# An antibody Fv against an Acidobacteriota anti-sigma factor antagonist

An arginine sits in a loop among the helices of this site, offering a binder both a positive charge and a long hydrocarbon stem. It belongs to an anti-sigma factor antagonist from an Acidobacteriota bacterium, possibly represented here by a single domain.

Target sequence: MARRHTRLTPKLRGNSVPLSLTACAVGSVTIIRCSGRIVTGAEADGLRRHVSTLLPDCRDIVLHLGSVAFIDSTGMGTLARLLTSARRCGGDVKLCNVTGEILKVLHITRLNTLFQIHESEEAAVSSFSQGMPGRRVARV

Starting Fv: VH: DVQLQESGPGLVKPSQSLSLTCSVTGYSLTSGAFWSWIRQFPGNKLEWMGYIDFDGYTDFNPSLKSRFSITRDTSKNQFFLKLNSVTTEDTATYYCTRAIQGEGPADFWGQGTSVTVSS VL: DIQLTQTTSSLSASLGDRVTISCRASQDVLLFLNWYQQKPDGTVKLLIYYSDRLHSGVPSRFTASGSGRDYSLAISNLEQEDIATYFCQQILFSPDTFGGGTKLEIK

The two are predicted to dock like this:
Amino acid sequence: MARRHTRLTPKLRGNSVPLSLTACAVGSVTIIRCSGRIVTGAEADGLRRHVSTLLPDCRDIVLHLGSVAFIDSTGMGTLARLLTSARRCGGDVKLCNVTGEILKVLHITRLNTLFQIHESEEAAVSSFSQGMPGRRVARV
Amino acid sequence: DVQLQESGPGLVKPSQSLSLTCSVTGYSLTSGAFWSWIRQFPGNKLEWMGYIDFDGYTDFNPSLKSRFSITRDTSKNQFFLKLNSVTTEDTATYYCTRAIQGEGPADFWGQGTSVTVSS
Amino acid sequence: DIQLTQTTSSLSASLGDRVTISCRASQDVLLFLNWYQQKPDGTVKLLIYYSDRLHSGVPSRFTASGSGRDYSLAISNLEQEDIATYFCQQILFSPDTFGGGTKLEIK
Repeated sequence: MARRHTRLTPKLRGNSVPLSLTACAVGSVTIIRCSGRIVTGAEADGLRRHVSTLLPDCRDIVLHLGSVAFIDSTGMGTLARLLTSARRCGGDVKLCNVTGEILKVLHITRLNTLFQIHESEEAAVSSFSQGMPGRRVARV
Repeated sequence: DVQLQESGPGLVKPSQSLSLTCSVTGYSLTSGAFWSWIRQFPGNKLEWMGYIDFDGYTDFNPSLKSRFSITRDTSKNQFFLKLNSVTTEDTATYYCTRAIQGEGPADFWGQGTSVTVSS
Repeated sequence: DIQLTQTTSSLSASLGDRVTISCRASQDVLLFLNWYQQKPDGTVKLLIYYSDRLHSGVPSRFTASGSGRDYSLAISNLEQEDIATYFCQQILFSPDTFGGGTKLEIK
């Protein structure tokens, strides 16, 4: 079945990763780099579940959207609920590298005004220390 | 010490344009905030009209269609409302407000300026 | 547009009382609901934002709660200065919308 593994692997790769998430930490801030589409189905559910495993302990979160091609209405609702969940824990979700296309999509709701949106990961991470006194409850 | 102050004519004739100025002190228009116009009709109904943000982008209430625009002069730290083809139904008290990006509420309001559109 | 309904348009109470003002949204606004106080002279101040957070400088006798579609503002130990009209606002959906207001009078 060696040739079947080869045939399945390319086909599955072409269709199997519509949203890819990679995460790293800078101090107490978790950066999630999103690539693909944030849409109804496994994509939005996967993002929601990943962030759920971080909260409440890792509650200072940056979403890098620079490689996101599209967000549908379910994806928008997911982003809004992530924001709410982090803020209830005393943290926040901040966005960086938002393309003009994605910013237009955010304007369908007021998410463009409710999220802090930064030009870079570095700026977004820095903003957590500037806005809070440096501990989890009052830390930044 | 953030302060917002509306100014402009209190009386406008139907079919003319209404122009108002919001003068801002204590905070730069180009610092991470959204600058809005909100009006209050007789009978207390409040209506959000639109904003201009720190980068100069605008978003407007669809109810105003193409009659409404917001501009700014960052060197004077002022932003402006223009409403074309007014009718008596545009009679209201007009407020300008600030909202910080990432927070959301209108945390500073001007004192309001009363505008009557005469029939 | 999201409609916010404040079913009580006018409310009369005595000094020292506790009152509750309700606001119901036509859709879930995910805690993105604010409360404002408008004094009789027309001045407007933010009281509560994000459903239950007290704005800087607002007395602790103001409290708020809610989630989903249903939100409320409570005022304890009413004082003369609390004579005002109170508005809720949602800011999740564009355009922003306000409740019709609840006028509080002290008898």

Every structure and binding effect described here was computed, not measured. HC and LC mark the antibody's heavy and light chains, each numbered sequentially, and residues without a chain label belong to the target.

The starting Fv was the first working design, the best so far against which each round was compared. Its light chain lay against the helix from A80 to R88 and reached the loop arginine, R110, while its heavy chain gathered around N112 and T113.

## Round 1

With HC G104->Q, LC L30->P and LC S94->L, the variant came out far behind in the prediction. No reliable pose emerged, so only the old contacts could be examined.

LC L30, in CDR-L1, had rested on A80 and R81 and hydrogen-bonded to T84 through its backbone. Proline restricts the backbone and lacks an amide hydrogen, which may have disturbed this arrangement. HC G104 had grazed L114 and LC S94 had lain against R110, so added bulk at either was also suspect.

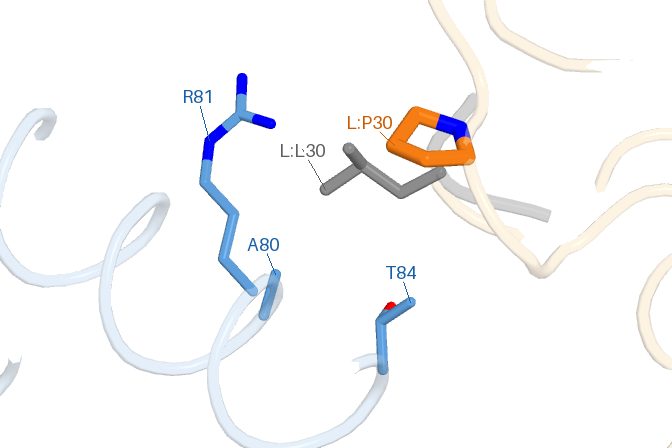
LC L30->P laid onto the earlier pose near A80, R81 and T84, with the old side chain gray, the new one orange and target residues blue. These views use one predicted model apiece and draw its polar contacts as dashes; the discussion ignores those that don't recur across predictions.

## Round 2

LC Y50->L, LC R53->G and LC F93->Y made binding much less likely, by the model, which could not place the Fv with confidence.

In CDR-L2, LC Y50 had leaned on R87 and hydrogen-bonded to the T84 backbone, while LC R53 bonded to the R87 backbone. Losing both the ring and the long polar side chain plausibly loosened the hold on this helix. LC F93 had only brushed R110.

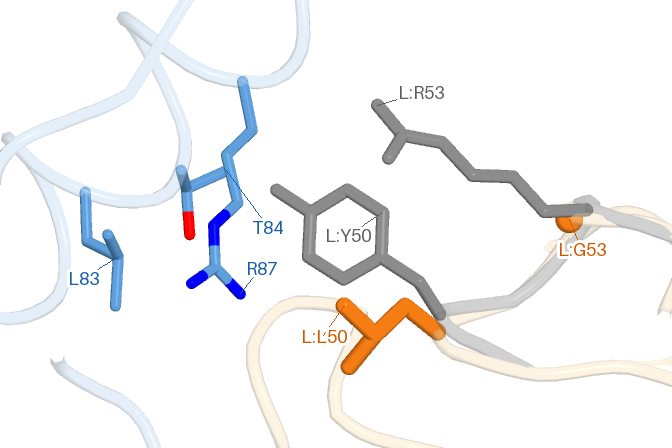
LC Y50->L and LC R53->G superimposed on the earlier pose beside L83, T84 and R87.

## Round 3

The combination of HC I100->L, LC F32->M and LC Y50->A fell far behind in the prediction and gave no dependable pose.

LC F32 had covered L83 and L114, a hydrophobic patch suited to a broad ring. Methionine is more flexible, and alanine at LC 50 has little reach toward R87, so the loss of two aromatic surfaces was a reasonable explanation. HC I100 had made only marginal contact with T113.

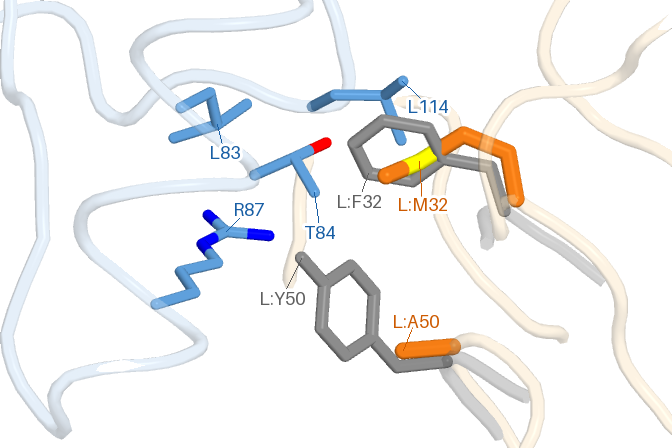
LC F32->M and LC Y50->A laid onto the earlier pose with L83, T84, R87 and L114.

## Round 4

Predicted binding dropped sharply with HC G102->R, LC L31->R and LC D96->F, and the pose was unresolved.

HC G102, in CDR-H3, had made backbone hydrogen bonds to R87 and to the T113 backbone, a close approach that may leave no room for arginine. LC L31 had touched T84 and R88, where another positive charge could be repelled. LC D96 gave up a salt bridge to R110. The three effects could not be separated.

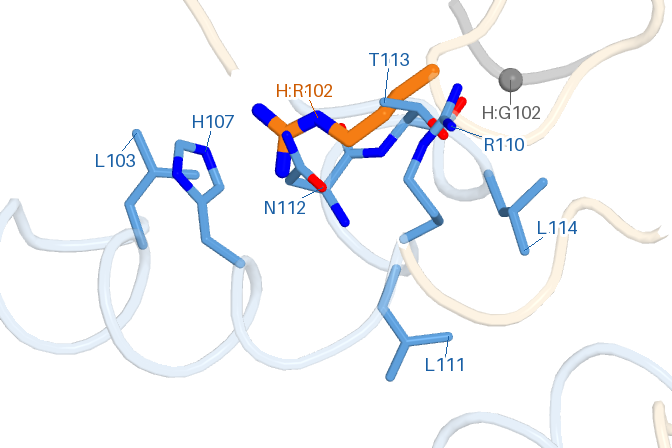
HC G102->R overlaid on the earlier pose near R110, N112, T113 and L114.

## Round 5

HC F34->L with HC Q101->N left the Fv far less likely to bind, by the model, and without a trustworthy pose.

HC F34, in CDR-H1, had rested on T113, and HC Q101 had hydrogen-bonded to the N112 backbone. Both replacements kept the general chemistry but reduced the size. Asparagine is one methylene shorter than glutamine and may have fallen short of its partner.

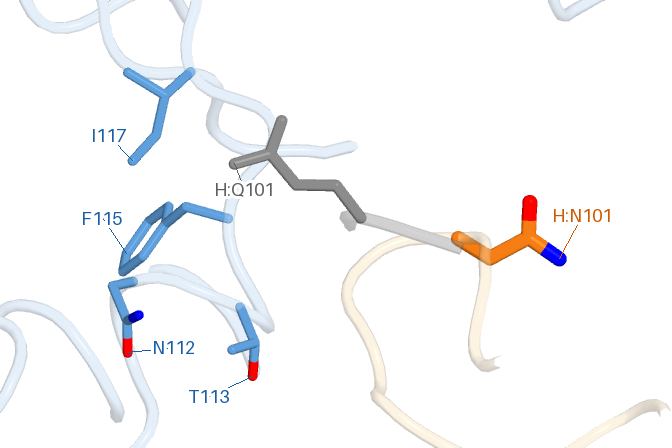
HC Q101->N laid onto the earlier pose among N112, T113, F115 and I117.

## Round 6

A variant carrying LC F93->L and LC D96->L finished far behind in the prediction, again with no convincing placement.

Both CDR-L3 residues had faced R110, LC F93 loosely and LC D96 through its salt bridge. Leucine may have fitted poorly at either position, but the old contacts did not settle the cause.

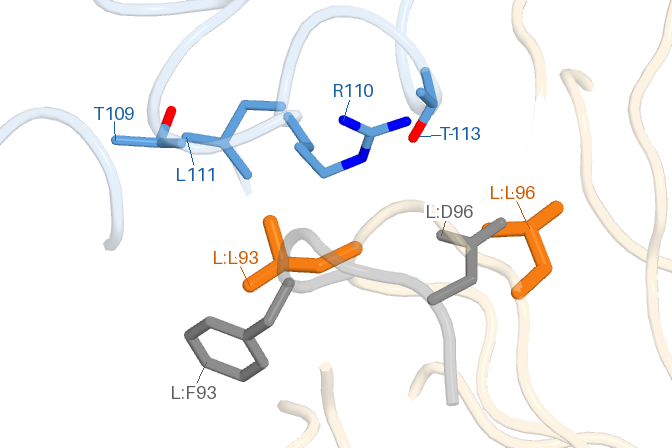
LC F93->L and LC D96->L with T109, R110, L111 and T113.

## Round 7

HC F34->Y, LC R53->K and LC L92->I put the variant well behind in the prediction, by a large margin, although it retained a pose.

HC Y34 still lay on T113. LC K53, however, made no lasting contact where arginine had bonded to the R87 backbone. LC L92 had shared a backbone hydrogen bond with R110, whereas isoleucine merely skimmed A80, R110, L111 and L114. LC L30 also left A80. These losses suggested that conservative replacements could upset precise geometry.

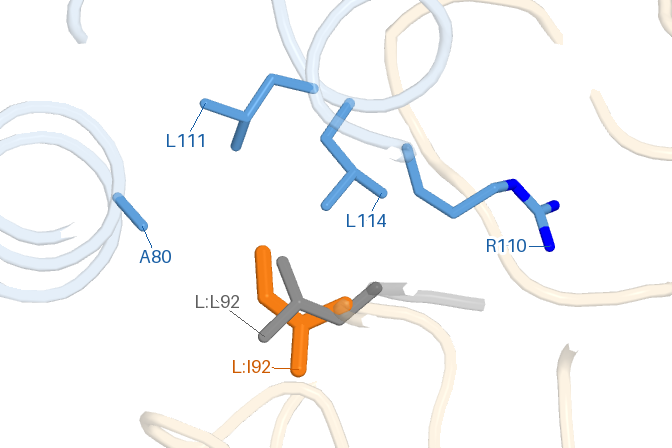
LC L92->I beside A80, R110, L111 and L114.

## Round 8

By the model, HC F34->Y, LC L30->Y and LC D96->V together were much less likely to bind, and no pose could be trusted.

The replacements altered contacts with T113, the A80 to T84 stretch and R110 at once. Tyrosine may have been too bulky for the place LC L30 occupied, though no single replacement could be blamed.

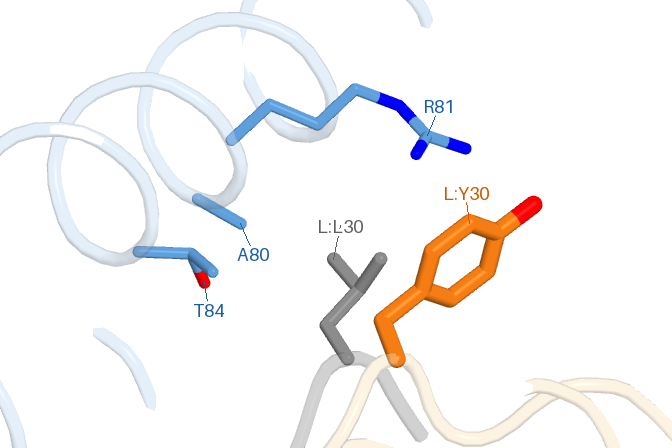
LC L30->Y superimposed on the earlier pose at A80, R81 and T84.

## Round 9

HC G32->N and LC F93->Y came out about level in the prediction and were not kept.

Neither residue at HC 32 touched the target steadily, and LC Y93 lost only a faint contact with R110. Both positions appeared peripheral, which suggested that the CDR-L2 replacements had caused the setback in round 2.

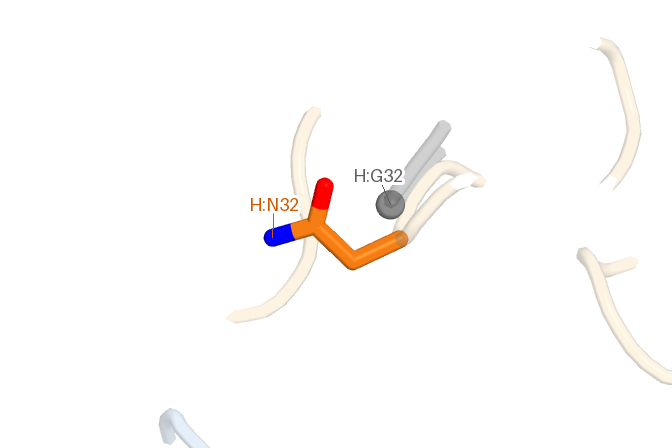
HC G32->N, with no target residue close enough to be drawn.

## Round 10

LC L30->D and LC D96->S lowered predicted binding steeply and left the pose uncertain.

An acid near R81 might seem attractive, but aspartate offers little of the nonpolar surface that LC L30 had laid against A80 and R81. Serine at LC 96 also removed the salt bridge to R110, so the cause remained ambiguous.

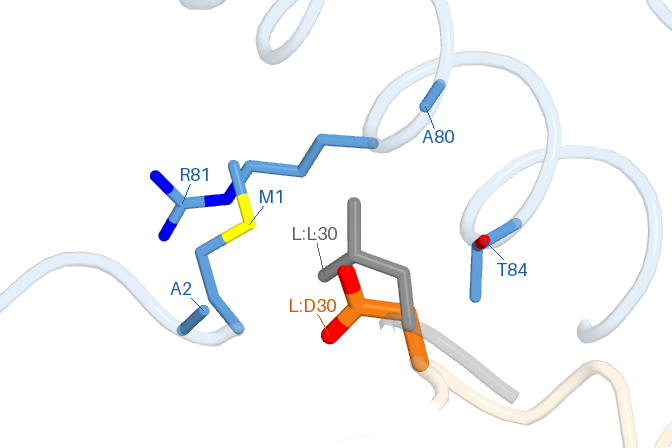
LC L30->D near A80, R81 and T84, with M1 and A2 also drawn.

## Round 11

With LC L31->E and LC S94->N, the variant came out ahead in the prediction and became the working design.

Where LC L31 had simply rested on T84 and R88, glutamate formed a salt bridge with R88. LC N94 lay against R110 as serine had. The new charge pair was the likelier source of the gain, though it was not tested alone.

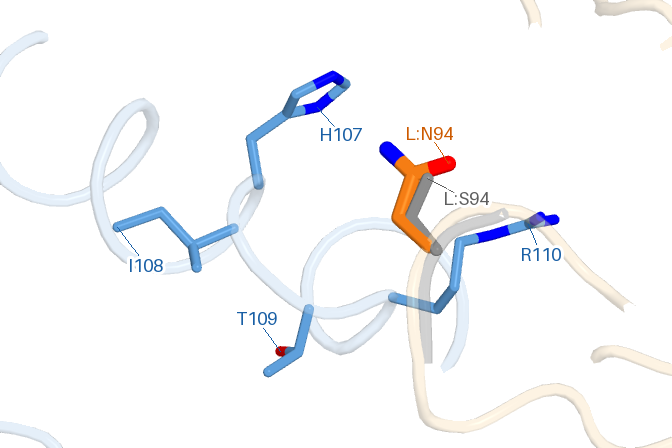
LC S94->N alongside H107, I108, T109 and R110.

## Round 12

HC P105->A and LC D96->V made the Fv more likely to bind, by the model, and both were carried forward.

Valine traded the salt bridge for packing against R110. The pose shifted, LC I91 gained a backbone hydrogen bond to R110, and LC E31 settled onto T84. HC 105 had no steady contact before or after, but removing proline may have let CDR-H3 adjust.

The salt bridge was therefore dispensable in this setting. The same valine had been part of the large loss in round 8, so its effect probably depended on, or was masked by, the surrounding replacements.

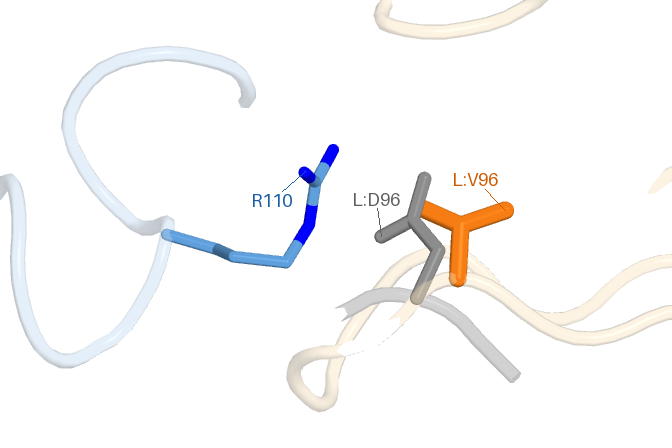
LC D96->V next to R110.

## Round 13

The prediction placed HC Y57->F, LC Y50->F and LC S56->A ahead, and all three entered the working design.

LC Y50 had by then been both hydrogen-bonding to R87 and leaning on it. Phenylalanine gave up the bond but covered T84 as well as R87. Read with rounds 2 and 3, this suggested that the ring mattered more than its hydroxyl. HC F57, in CDR-H2, kept tyrosine's contact with H107, and LC 56 remained out of steady contact. The gain belonged to the set as a whole.

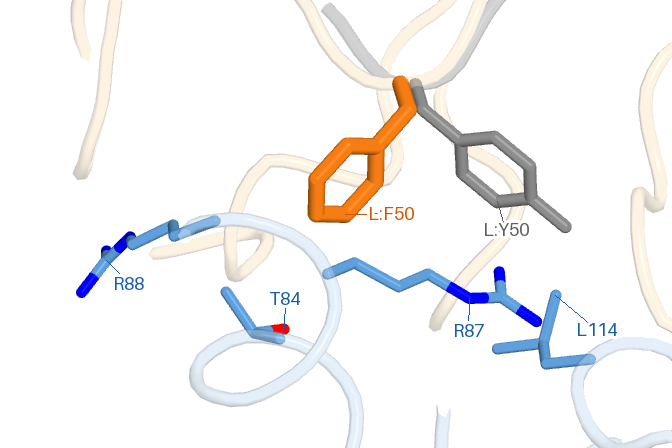
LC Y50->F with T84, R87, R88 and L114.

## Round 14

LC F32->M with LC V96->W fell far behind in the prediction, and the working design stood.

Methionine kept L114 but exchanged L83 for A80, while tryptophan spread across R110 and T113. HC D59 gained packing and a salt bridge with R110, and LC R53 came to rest on R87. Yet the hydrogen bonds from HC Y51 to N112 and from LC I91 to R110 disappeared. The added contacts apparently did not make up for the disturbed fit.

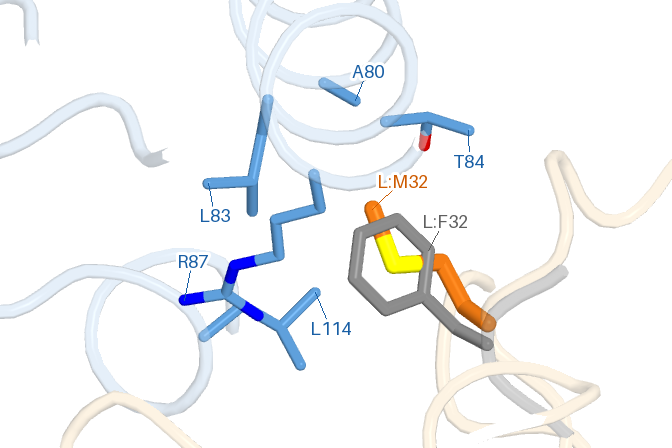
LC F32->M among A80, L83, T84, R87 and L114.

## The final design and the target's preferences

The design from round 13 was the best overall, far ahead of the start in the prediction and with a confidently modelled interface. It carried HC Y57->F and P105->A, together with LC L31->E, Y50->F, S56->A, S94->N and D96->V.

Final Fv: VH: DVQLQESGPGLVKPSQSLSLTCSVTGYSLTSGAFWSWIRQFPGNKLEWMGYIDFDGFTDFNPSLKSRFSITRDTSKNQFFLKLNSVTTEDTATYYCTRAIQGEGAADFWGQGTSVTVSS VL: DIQLTQTTSSLSASLGDRVTISCRASQDVLEFLNWYQQKPDGTVKLLIYFSDRLHAGVPSRFTASGSGRDYSLAISNLEQEDIATYFCQQILFNPVTFGGGTKLEIK

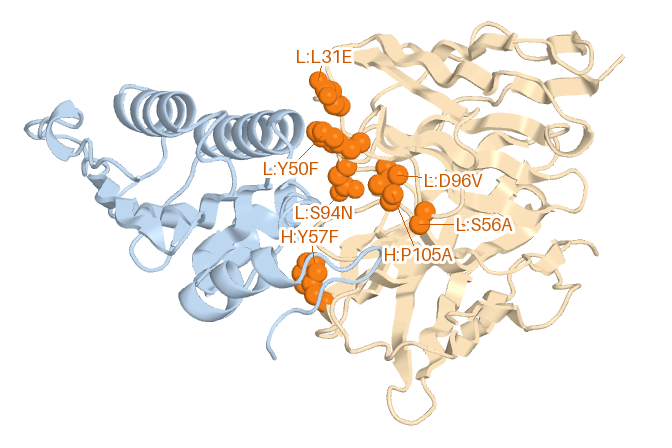
The whole final complex, with the target pale blue, the binder pale orange and side chains that differ from the start as orange spheres.

Because replacements always came in groups, each preference is an inference. Along the helix, the predictions favored leucine at LC 30 against A80 and R81, glutamate at LC 31 opposite R88, and phenylalanines at LC 32 and LC 50 over L83, L114, T84 and R87. Arginine at LC 53 reached the R87 backbone. Around R110, they favored compact side chains, LC N94 and LC V96, with a backbone hydrogen bond from LC I91.

On the heavy chain, they favored rings at HC 34, 51 and 57 against T113 and H107, hydrogen bonds to N112 from HC Y51 and HC Q101, and glycine at HC 102 for close backbone contact. They weighed against stripping the interface rings, crowding HC 102 or LC 96, placing a positive charge opposite R88, and assuming that a similar side chain would preserve a hydrogen bond.